Scientist: The target is a DUF3127 domain-containing protein from Bacteroidales.

Target sequence: MEVRGKIIVVQPIQTGEGKNGTWKKQEYVIEYDRNAQYPRKMMFNLWGDRIDQFNIQEGQDLKISFDIDCREYNGRWYNDIRAWRVEPDNESGGMQPIDQPLPPPEIPPSDPADDLPF

Starting minibinder: SEARLERVFELVSDNANDMLAAYDARRAAGENTRAPSYDAMFTVISAALNPQDAIENAFEDWIRDRLSEFLDFLEEDPEQFAELIAAVRDFLAQ

Computed backbone of the complex, before any changes:
Amino acid sequence: MEVRGKIIVVQPIQTGEGKNGTWKKQEYVIEYDRNAQYPRKMMFNLWGDRIDQFNIQEGQDLKISFDIDCREYNGRWYNDIRAWRVEPDNESGGMQPIDQPLPPPEIPPSDPADDLPF
Amino acid sequence: SEARLERVFELVSDNANDMLAAYDARRAAGENTRAPSYDAMFTVISAALNPQDAIENAFEDWIRDRLSEFLDFLEEDPEQFAELIAAVRDFLAQ
């Protein structure tokens, strides 16, 4: 699954410690369908060295490839959207953009991870 | 049993980067990373970011199910994760 948009939030890195060093997770928000009347937002995450490799910054225009998973805890279901590929959102190809119809709105993630024990 | 779960999360923290590297390598090799063992791996390393909260707030049956699925992830590289496999099995044997 893919979305194209602008990074509007970069959350602080969450870190864990072990004998063999630190390990980490970072959460981001992309605003996609920016040509629509009501652009939508998606929170996603990266783990470990991919955080440094992709070096996502607020304001970047990116294409995000991701997997969607959903985990249950205490009868509640929580979405987990993990990015596995990040690319510049370059429309440079010598072709001019053509006006497009208003895309359907997408539903943003509704449950924050702060309700999980982890 | 709490001490055994603490040991599991200690070893998860020690192996987290190796598990993330294994995930990336298996995905690049074309393995089906939608299998439940991969979701369980991400659940377990997420819990290890705050292990005391995970221990205090997790239901016993729920954590056992996640760790049982997590074993399938680990057992694809049994020599690399041998100590963690043993700790998870020791906890589950209770």
């Amino acid at each position: 699954m893919e979305v194209r948009g602008k990074i509007i939030v970069v959350q602080p890195i969450q870190t864990g410690e072990g004998k063999n060093g630190t390990w980490k997770k970072q959460e981001y928000v992309i605003e996609y369908d920016r040509n629509a009347q009501y652009p939508r937002k998606m929170m996603f995450n990266l783990w470990g060295d991919r955080i440094d490799q992709f070096n996502i910054q607020e304001g970047q225009d990116l294409k995000i490839s991701f997997d969607i998973d959903c985990r249950e805890y205490n009868g509640r279901w929580y979405n987990d959207i993990r990015a596995w590929r990040v690319e510049p959102d370059n429309e440079s190809g010598g072709m001019q953009p053509i006006d497009q119809p208003l895309p359907p709105p997408e539903i943003p993630p509704s449950d924050p991870a702060d309700d999980l024990p982890f | 049993s709490e001490a055994r779960l603490e040991r599991v999360f200690e070893l998860v923290s020690d192996n987290a980067n190796d598990m993330l590297a294994a995930y990336d390598a298996r995905r690049a090799a074309g393995e089906n990373t939608r299998a439940p063992s991969y979701d369980a791996m991400f659940t377990v390393i997420s819990a290890a970011l705050n292990p005391q909260d995970a221990i205090e707030n997790a239901f016993e049956d729920w954590i056992r199910d996640r760790l049982s699925e997590f074993l399938d992830f680990l057992e694809e590289d049994p020599e690399q994760f041998a100590e963690l496999i043993a700790a998870v099995r020791d906890f589950l044997a209770q």

Colleague: All structures and binding outcomes here are computed, not measured.

Scientist: The first step pairs N17M with R27Y. Binder Asn17 hydrogen-bonds to the target's Thr22 backbone and touches Trp23, while binder Arg27 forms a salt bridge with target Asp67 and rests against Trp84. What happens?

Colleague: A large predicted loss, with no reliable placement of the binder. Losing those polar contacts may be responsible, but neither swap can be blamed alone.

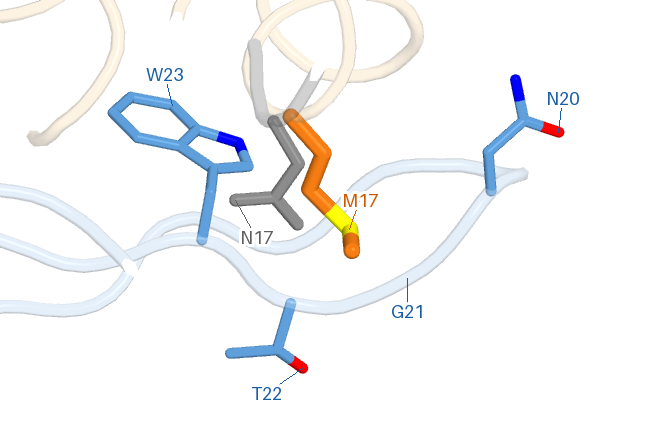
N17M near target Thr22 and Trp23, with the old side chain gray, the new one orange and target residues blue. The close-ups each come from a single predicted structure, whose polar contacts are dashed; the text counts only contacts that most of the models share.

Scientist: What about D39E? Binder Asp39 pairs with target Arg82 but also lies against the like-charged Asp69.

Colleague: It is expected to help, and becomes the reference, the best design so far, on which later swaps build. Glu39 stays against Asp69 and lacks the Arg82 bridge. Elsewhere, binder Arg7 is no longer near target Lys19, and binder Asn57 loses a hydrogen bond to target Tyr73. These changes don't clearly explain the gain.

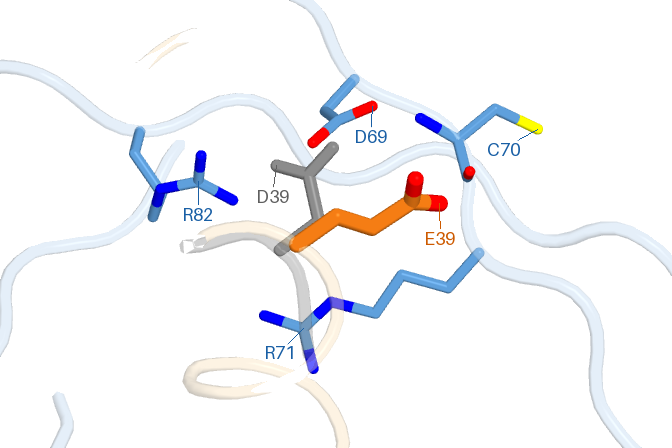
D39E beside target Asp69, Arg71 and Arg82.

Scientist: Binder Asp24 forms a salt bridge with target Arg50. How does D24L fare?

Colleague: It is predicted to destabilize the complex greatly. Leucine only grazes Arg50 and the binder shifts, suggesting that the charge pair helps anchor the first helix.

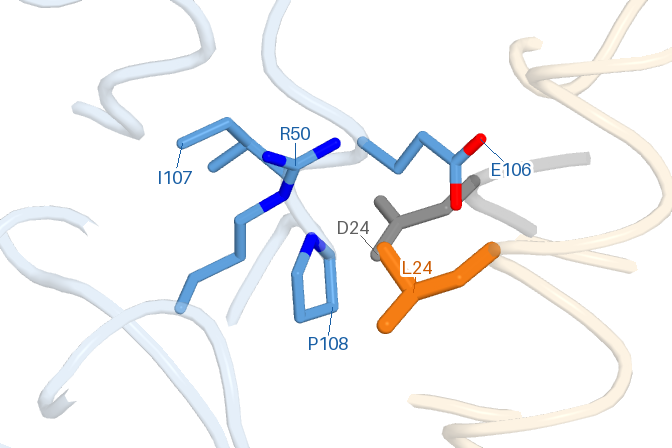
D24L with target Arg50.

Scientist: In the binder's second helix, Phe42 lies against target Trp47 and Arg82. And with F42L?

Colleague: That is expected to hurt badly. Leucine keeps both neighbors, and binder Arg34 gains a bridge to target Asp67. A flat ring probably fits the tryptophan and arginine better than a smaller, branched side chain.

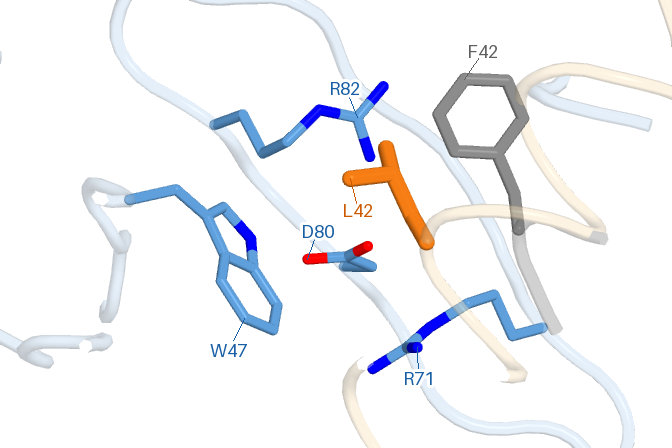
F42L beside target Trp47 and Arg82.

Scientist: F59Y adds a hydroxyl to a binder loop residue that touches target Asn74 and makes a backbone hydrogen bond with it.

Colleague: The swap is predicted to be neutral, so the reference keeps phenylalanine. Tyrosine holds the contact without the hydrogen bond, which may therefore matter little.

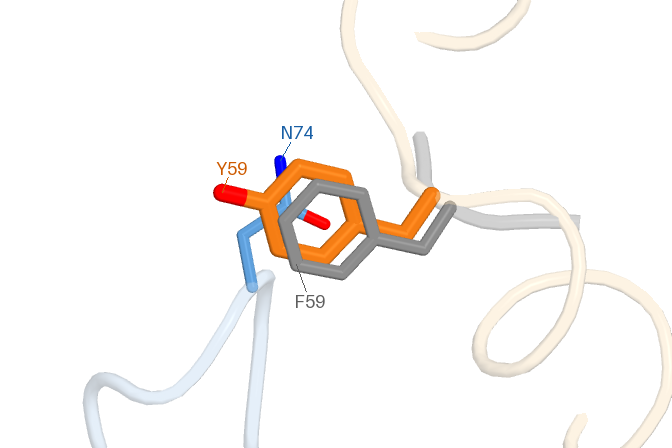
F59Y next to target Asn74.

Scientist: Ile45, in the binder's second helix, nestles against target Trp23 and Trp47. What does I45K do?

Colleague: It is predicted to be strongly deleterious, and the binding arrangement becomes uncertain. Burying a charge against two tryptophans is probably costly.

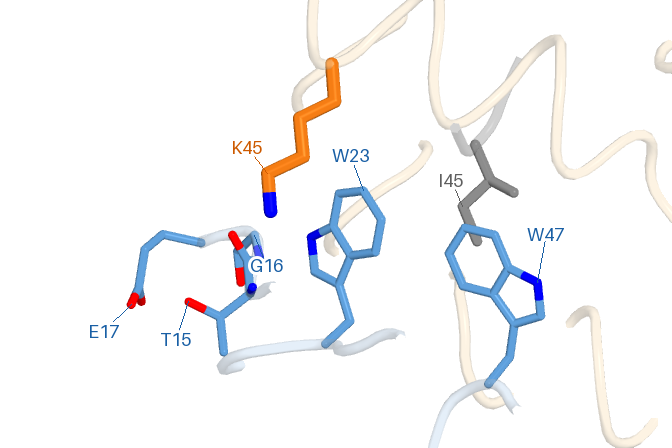
I45K laid onto the reference pose, near target Trp23 and Trp47.

Scientist: Binder Thr43 only brushes target Arg71. How about T43R?

Colleague: The predicted loss is large. The binder moves, and its new arginine hydrogen-bonds to the target's Tyr78 backbone but lies against Arg71. Repulsion and extra bulk could both contribute.

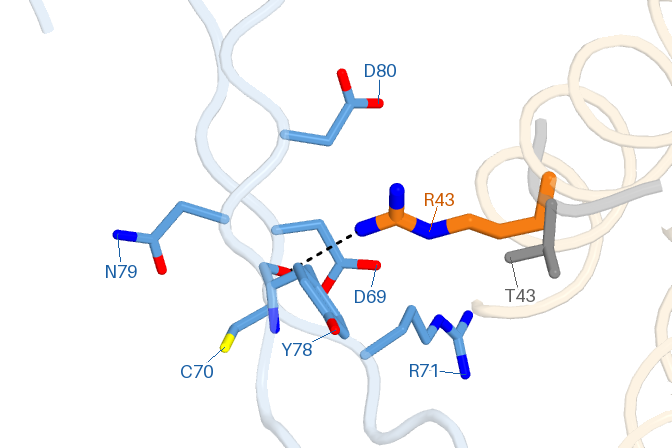
T43R with target Arg71 and Tyr78.

Scientist: R27M changes only the binder arginine that meets target Asp67 and Trp84.

Colleague: It is expected to hurt. Methionine loses both contacts and scarcely reaches target Arg50. Binder Arg34 picks up Asp67, apparently without making up the difference.

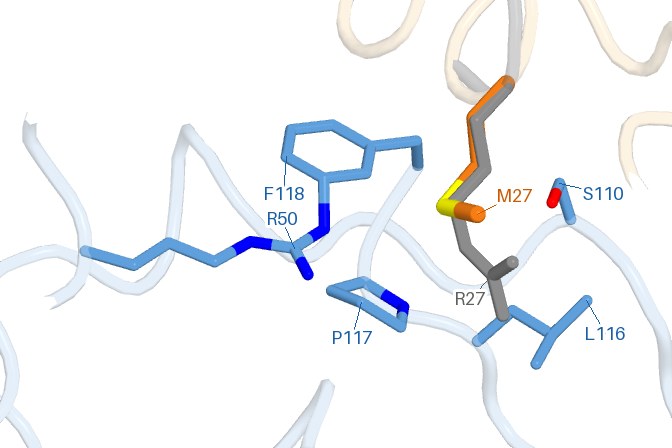
R27M near target Arg50, with the old binder laid onto the new pose.

Scientist: Back at binder Ile45, against target Trp23 and Trp47, what comes of I45Y?

Colleague: A large predicted loss, leaving no trustworthy pose. Tyrosine may be too bulky or too polar for that spot.

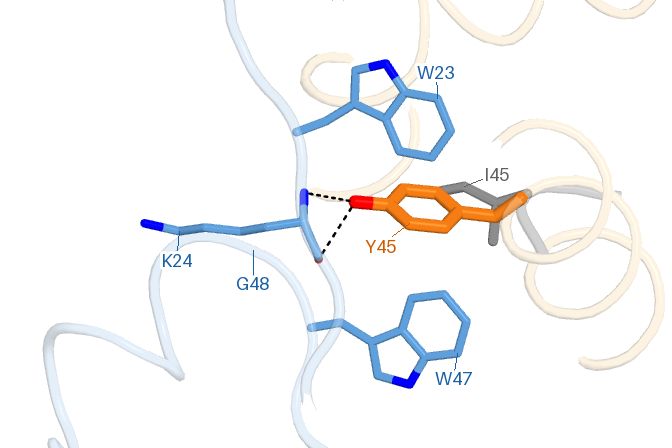
I45Y beside target Trp23 and Trp47.

Scientist: Trp62, in the binder's fourth helix, hydrogen-bonds to target Glu72, both backbone and side chain, and leans on Tyr73. What about W62F?

Colleague: It is predicted to destabilize the complex. Phenylalanine touches both residues in a shifted pose but makes no hydrogen bonds. The indole NH, and perhaps the larger ring, seem to matter.

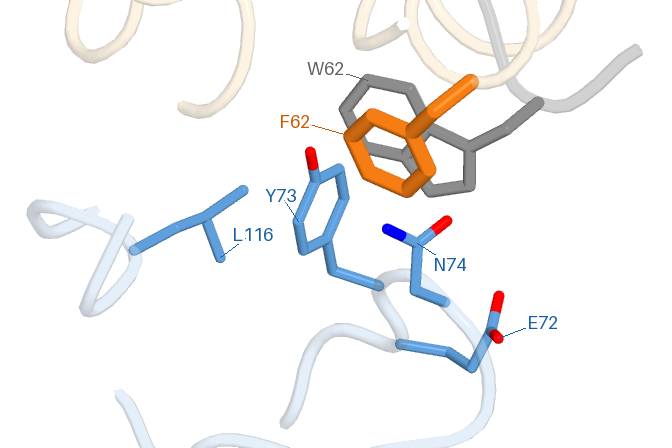
W62F with target Glu72 and Tyr73.

Scientist: F42T puts threonine where the binder's ring meets target Trp47 and Arg82.

Colleague: That is predicted to be highly deleterious, and the binder can't be placed with confidence. As with leucine, the likely cause is the missing aromatic face.

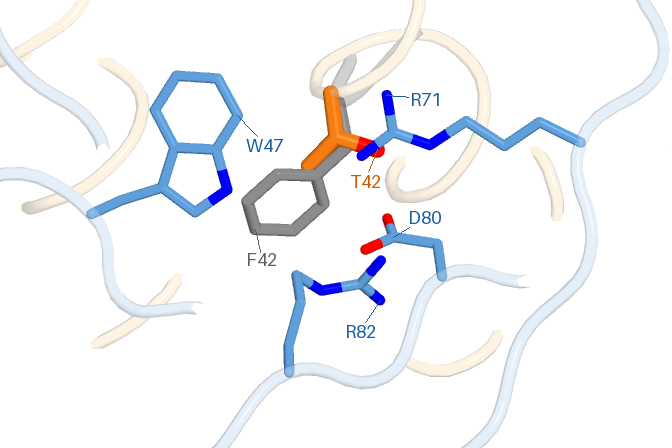
F42T laid onto the reference pose, near target Trp47 and Arg82.

Scientist: And T43D, where the binder's threonine lightly touches target Arg71?

Colleague: It is expected to hurt, although aspartate does form a salt bridge with Arg71. Both charges tried here shift the pose, so threonine's fit may count for more than charge pairing.

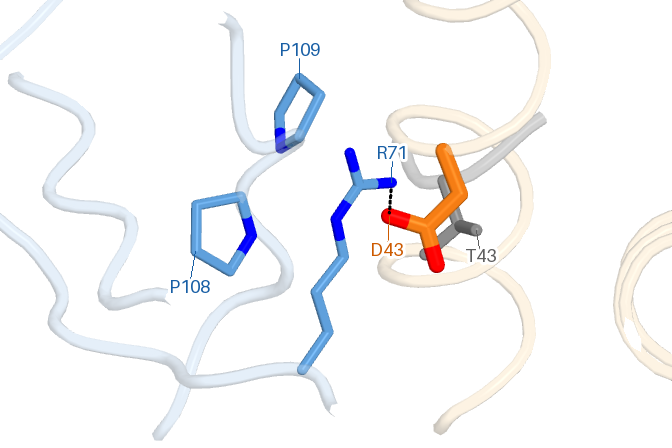
T43D beside target Arg71.

Scientist: I45L moves a branch on the binder side chain that contacts target Trp23 and Trp47. What follows?

Colleague: A predicted gain, making this the new reference. Leucine touches the same tryptophans, perhaps with a better fit. Binder Asn57 regains its backbone hydrogen bond to target Tyr73, while binder Ser13 loses one to Trp23.

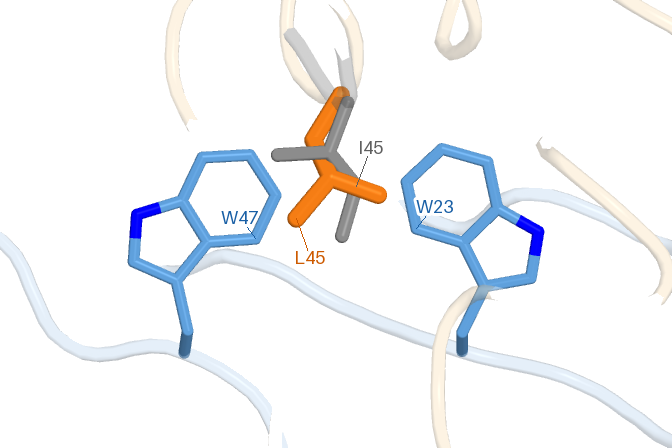
I45L against target Trp23 and Trp47.

Scientist: With binder Leu45 now on those tryptophans, how does L45F compare?

Colleague: It is predicted to be deleterious. Phenylalanine reaches both, but binder Glu39 loses contact with target Arg71. The ring may take up more room than suits this site.

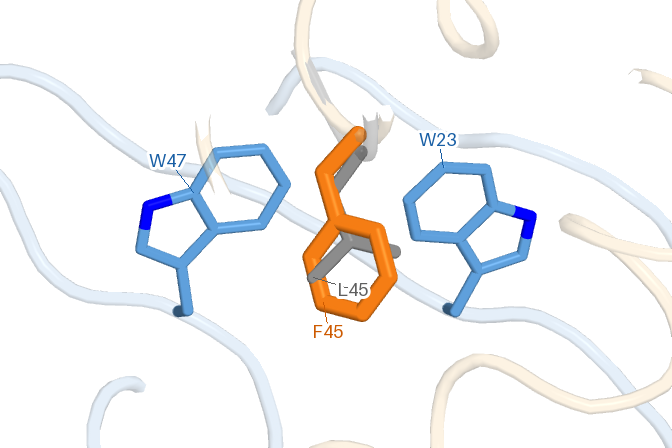
L45F near target Trp23 and Trp47, with the old binder laid onto the new pose.

Scientist: This step combines L20Q and L45E. Both binder leucines touch target Trp47, and Leu45 also meets Trp23.

Colleague: Together they are predicted to destabilize the complex severely, and no dependable pose emerges. Polar groups probably suit this aromatic patch poorly, though the two effects can't be separated.

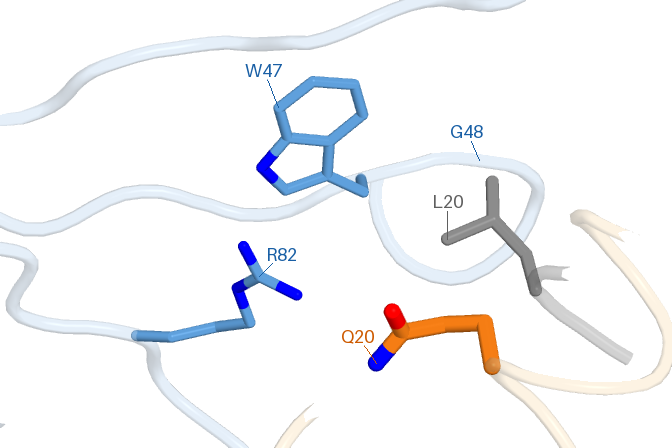
L20Q near target Trp47, Gly48 and Arg82.

Scientist: What of E39D with L49Y? Binder Glu39 touches target Arg71 and hydrogen-bonds to its backbone. Binder Leu49 sits among target Gln14, Thr15, Trp23, Lys25 and Trp47.

Colleague: The pair is expected to hurt considerably. Asp39 loses Arg71 and sits near the target's like-charged Asp69, while Tyr49 hydrogen-bonds to the Gln14 and Lys25 backbones. The shorter acid, the bulkier ring or both could be responsible.

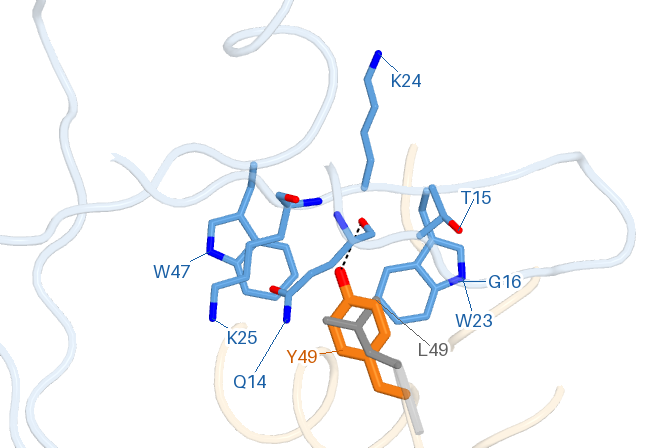
L49Y among target Gln14, Trp23, Lys25 and Trp47.

Scientist: Now take A47M with A58I. Binder Ala47 has no steady target contact, and Ala58, in a binder loop, just grazes target Tyr73.

Colleague: They are predicted to stabilize the complex, and both join the reference. In a shifted pose, Met47 reaches target Phe118, and Ile58 meets target Tyr73, Pro117 and Phe118. Binder Phe59 also gains a backbone hydrogen bond to Tyr73. Added hydrophobic contact is a plausible reason, though neither swap can be credited alone.

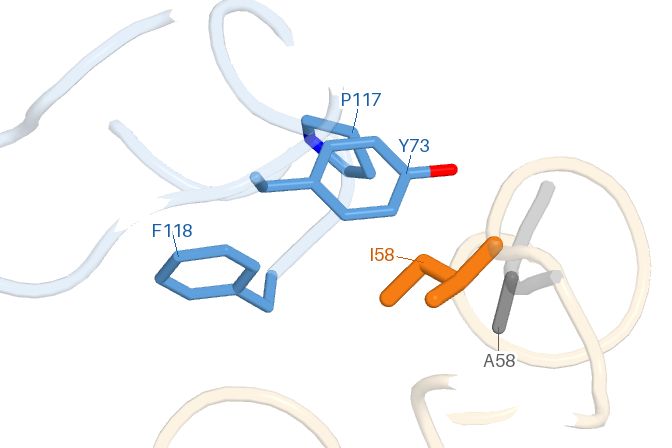
A58I near target Tyr73, Pro117 and Phe118, with the old binder laid onto the new pose.

Scientist: Asp53, in the binder's third helix, skims target Leu116 and Pro117. What does D53Y do?

Colleague: It is predicted to be neutral and isn't kept. Tyrosine finds no lasting contact, suggesting a peripheral position, although binder Arg66 and Glu69 both lose touch with target Arg71.

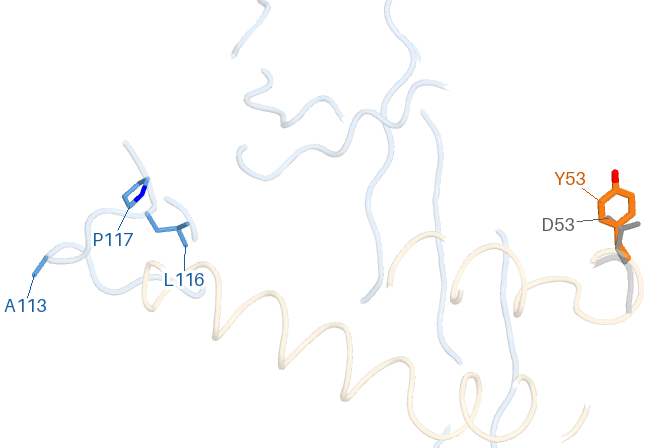
D53Y with target Ala113, Leu116 and Pro117.

Scientist: Which design comes out best overall?

Colleague: The one carrying D39E, I45L, A47M and A58I, a large predicted gain over the start with a confidently modelled interface.

Its sequence: SEARLERVFELVSDNANDMLAAYDARRAAGENTRAPSYEAMFTVLSMALNPQDAIENIFEDWIRDRLSEFLDFLEEDPEQFAELIAAVRDFLAQ

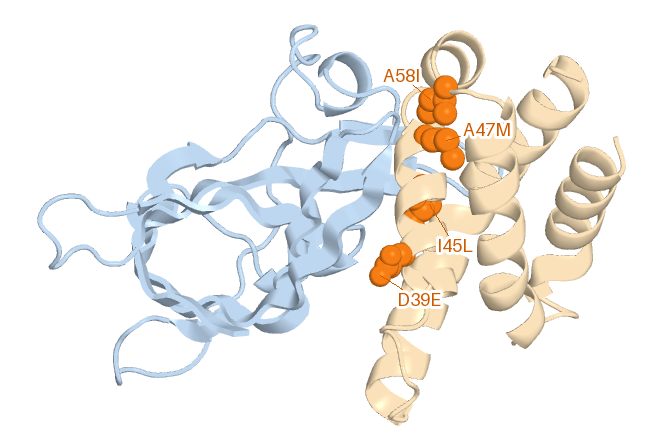
The final complex, with the target pale blue, the binder pale orange and side chains that differ from the start as orange spheres.

Scientist: So what does this target want from a binder?

Colleague: The predictions favor well-fitted hydrophobic side chains over target Trp23 and Trp47. On the binder, that means an aromatic ring at 42 and leucine at 45, alongside Leu20 and Leu49, which are only changed in paired swaps.

Around that core, they favor binder Asp24 facing target Arg50, binder Arg27 facing target Asp67, and binder Trp62 donating a hydrogen bond to target Glu72. Near target Arg71, the preferred binder residues are Glu39 and the small, uncharged Thr43. Binder Met47 and Ile58 together extend the hydrophobic contact to target Pro117 and Phe118, while binder positions 53 and 59 tolerate tyrosine.

The predictions argue against charges or aromatic rings at binder position 45, smaller side chains at 42, either charge at 43, and trading the salt bridges at 24 and 27 for hydrophobic residues.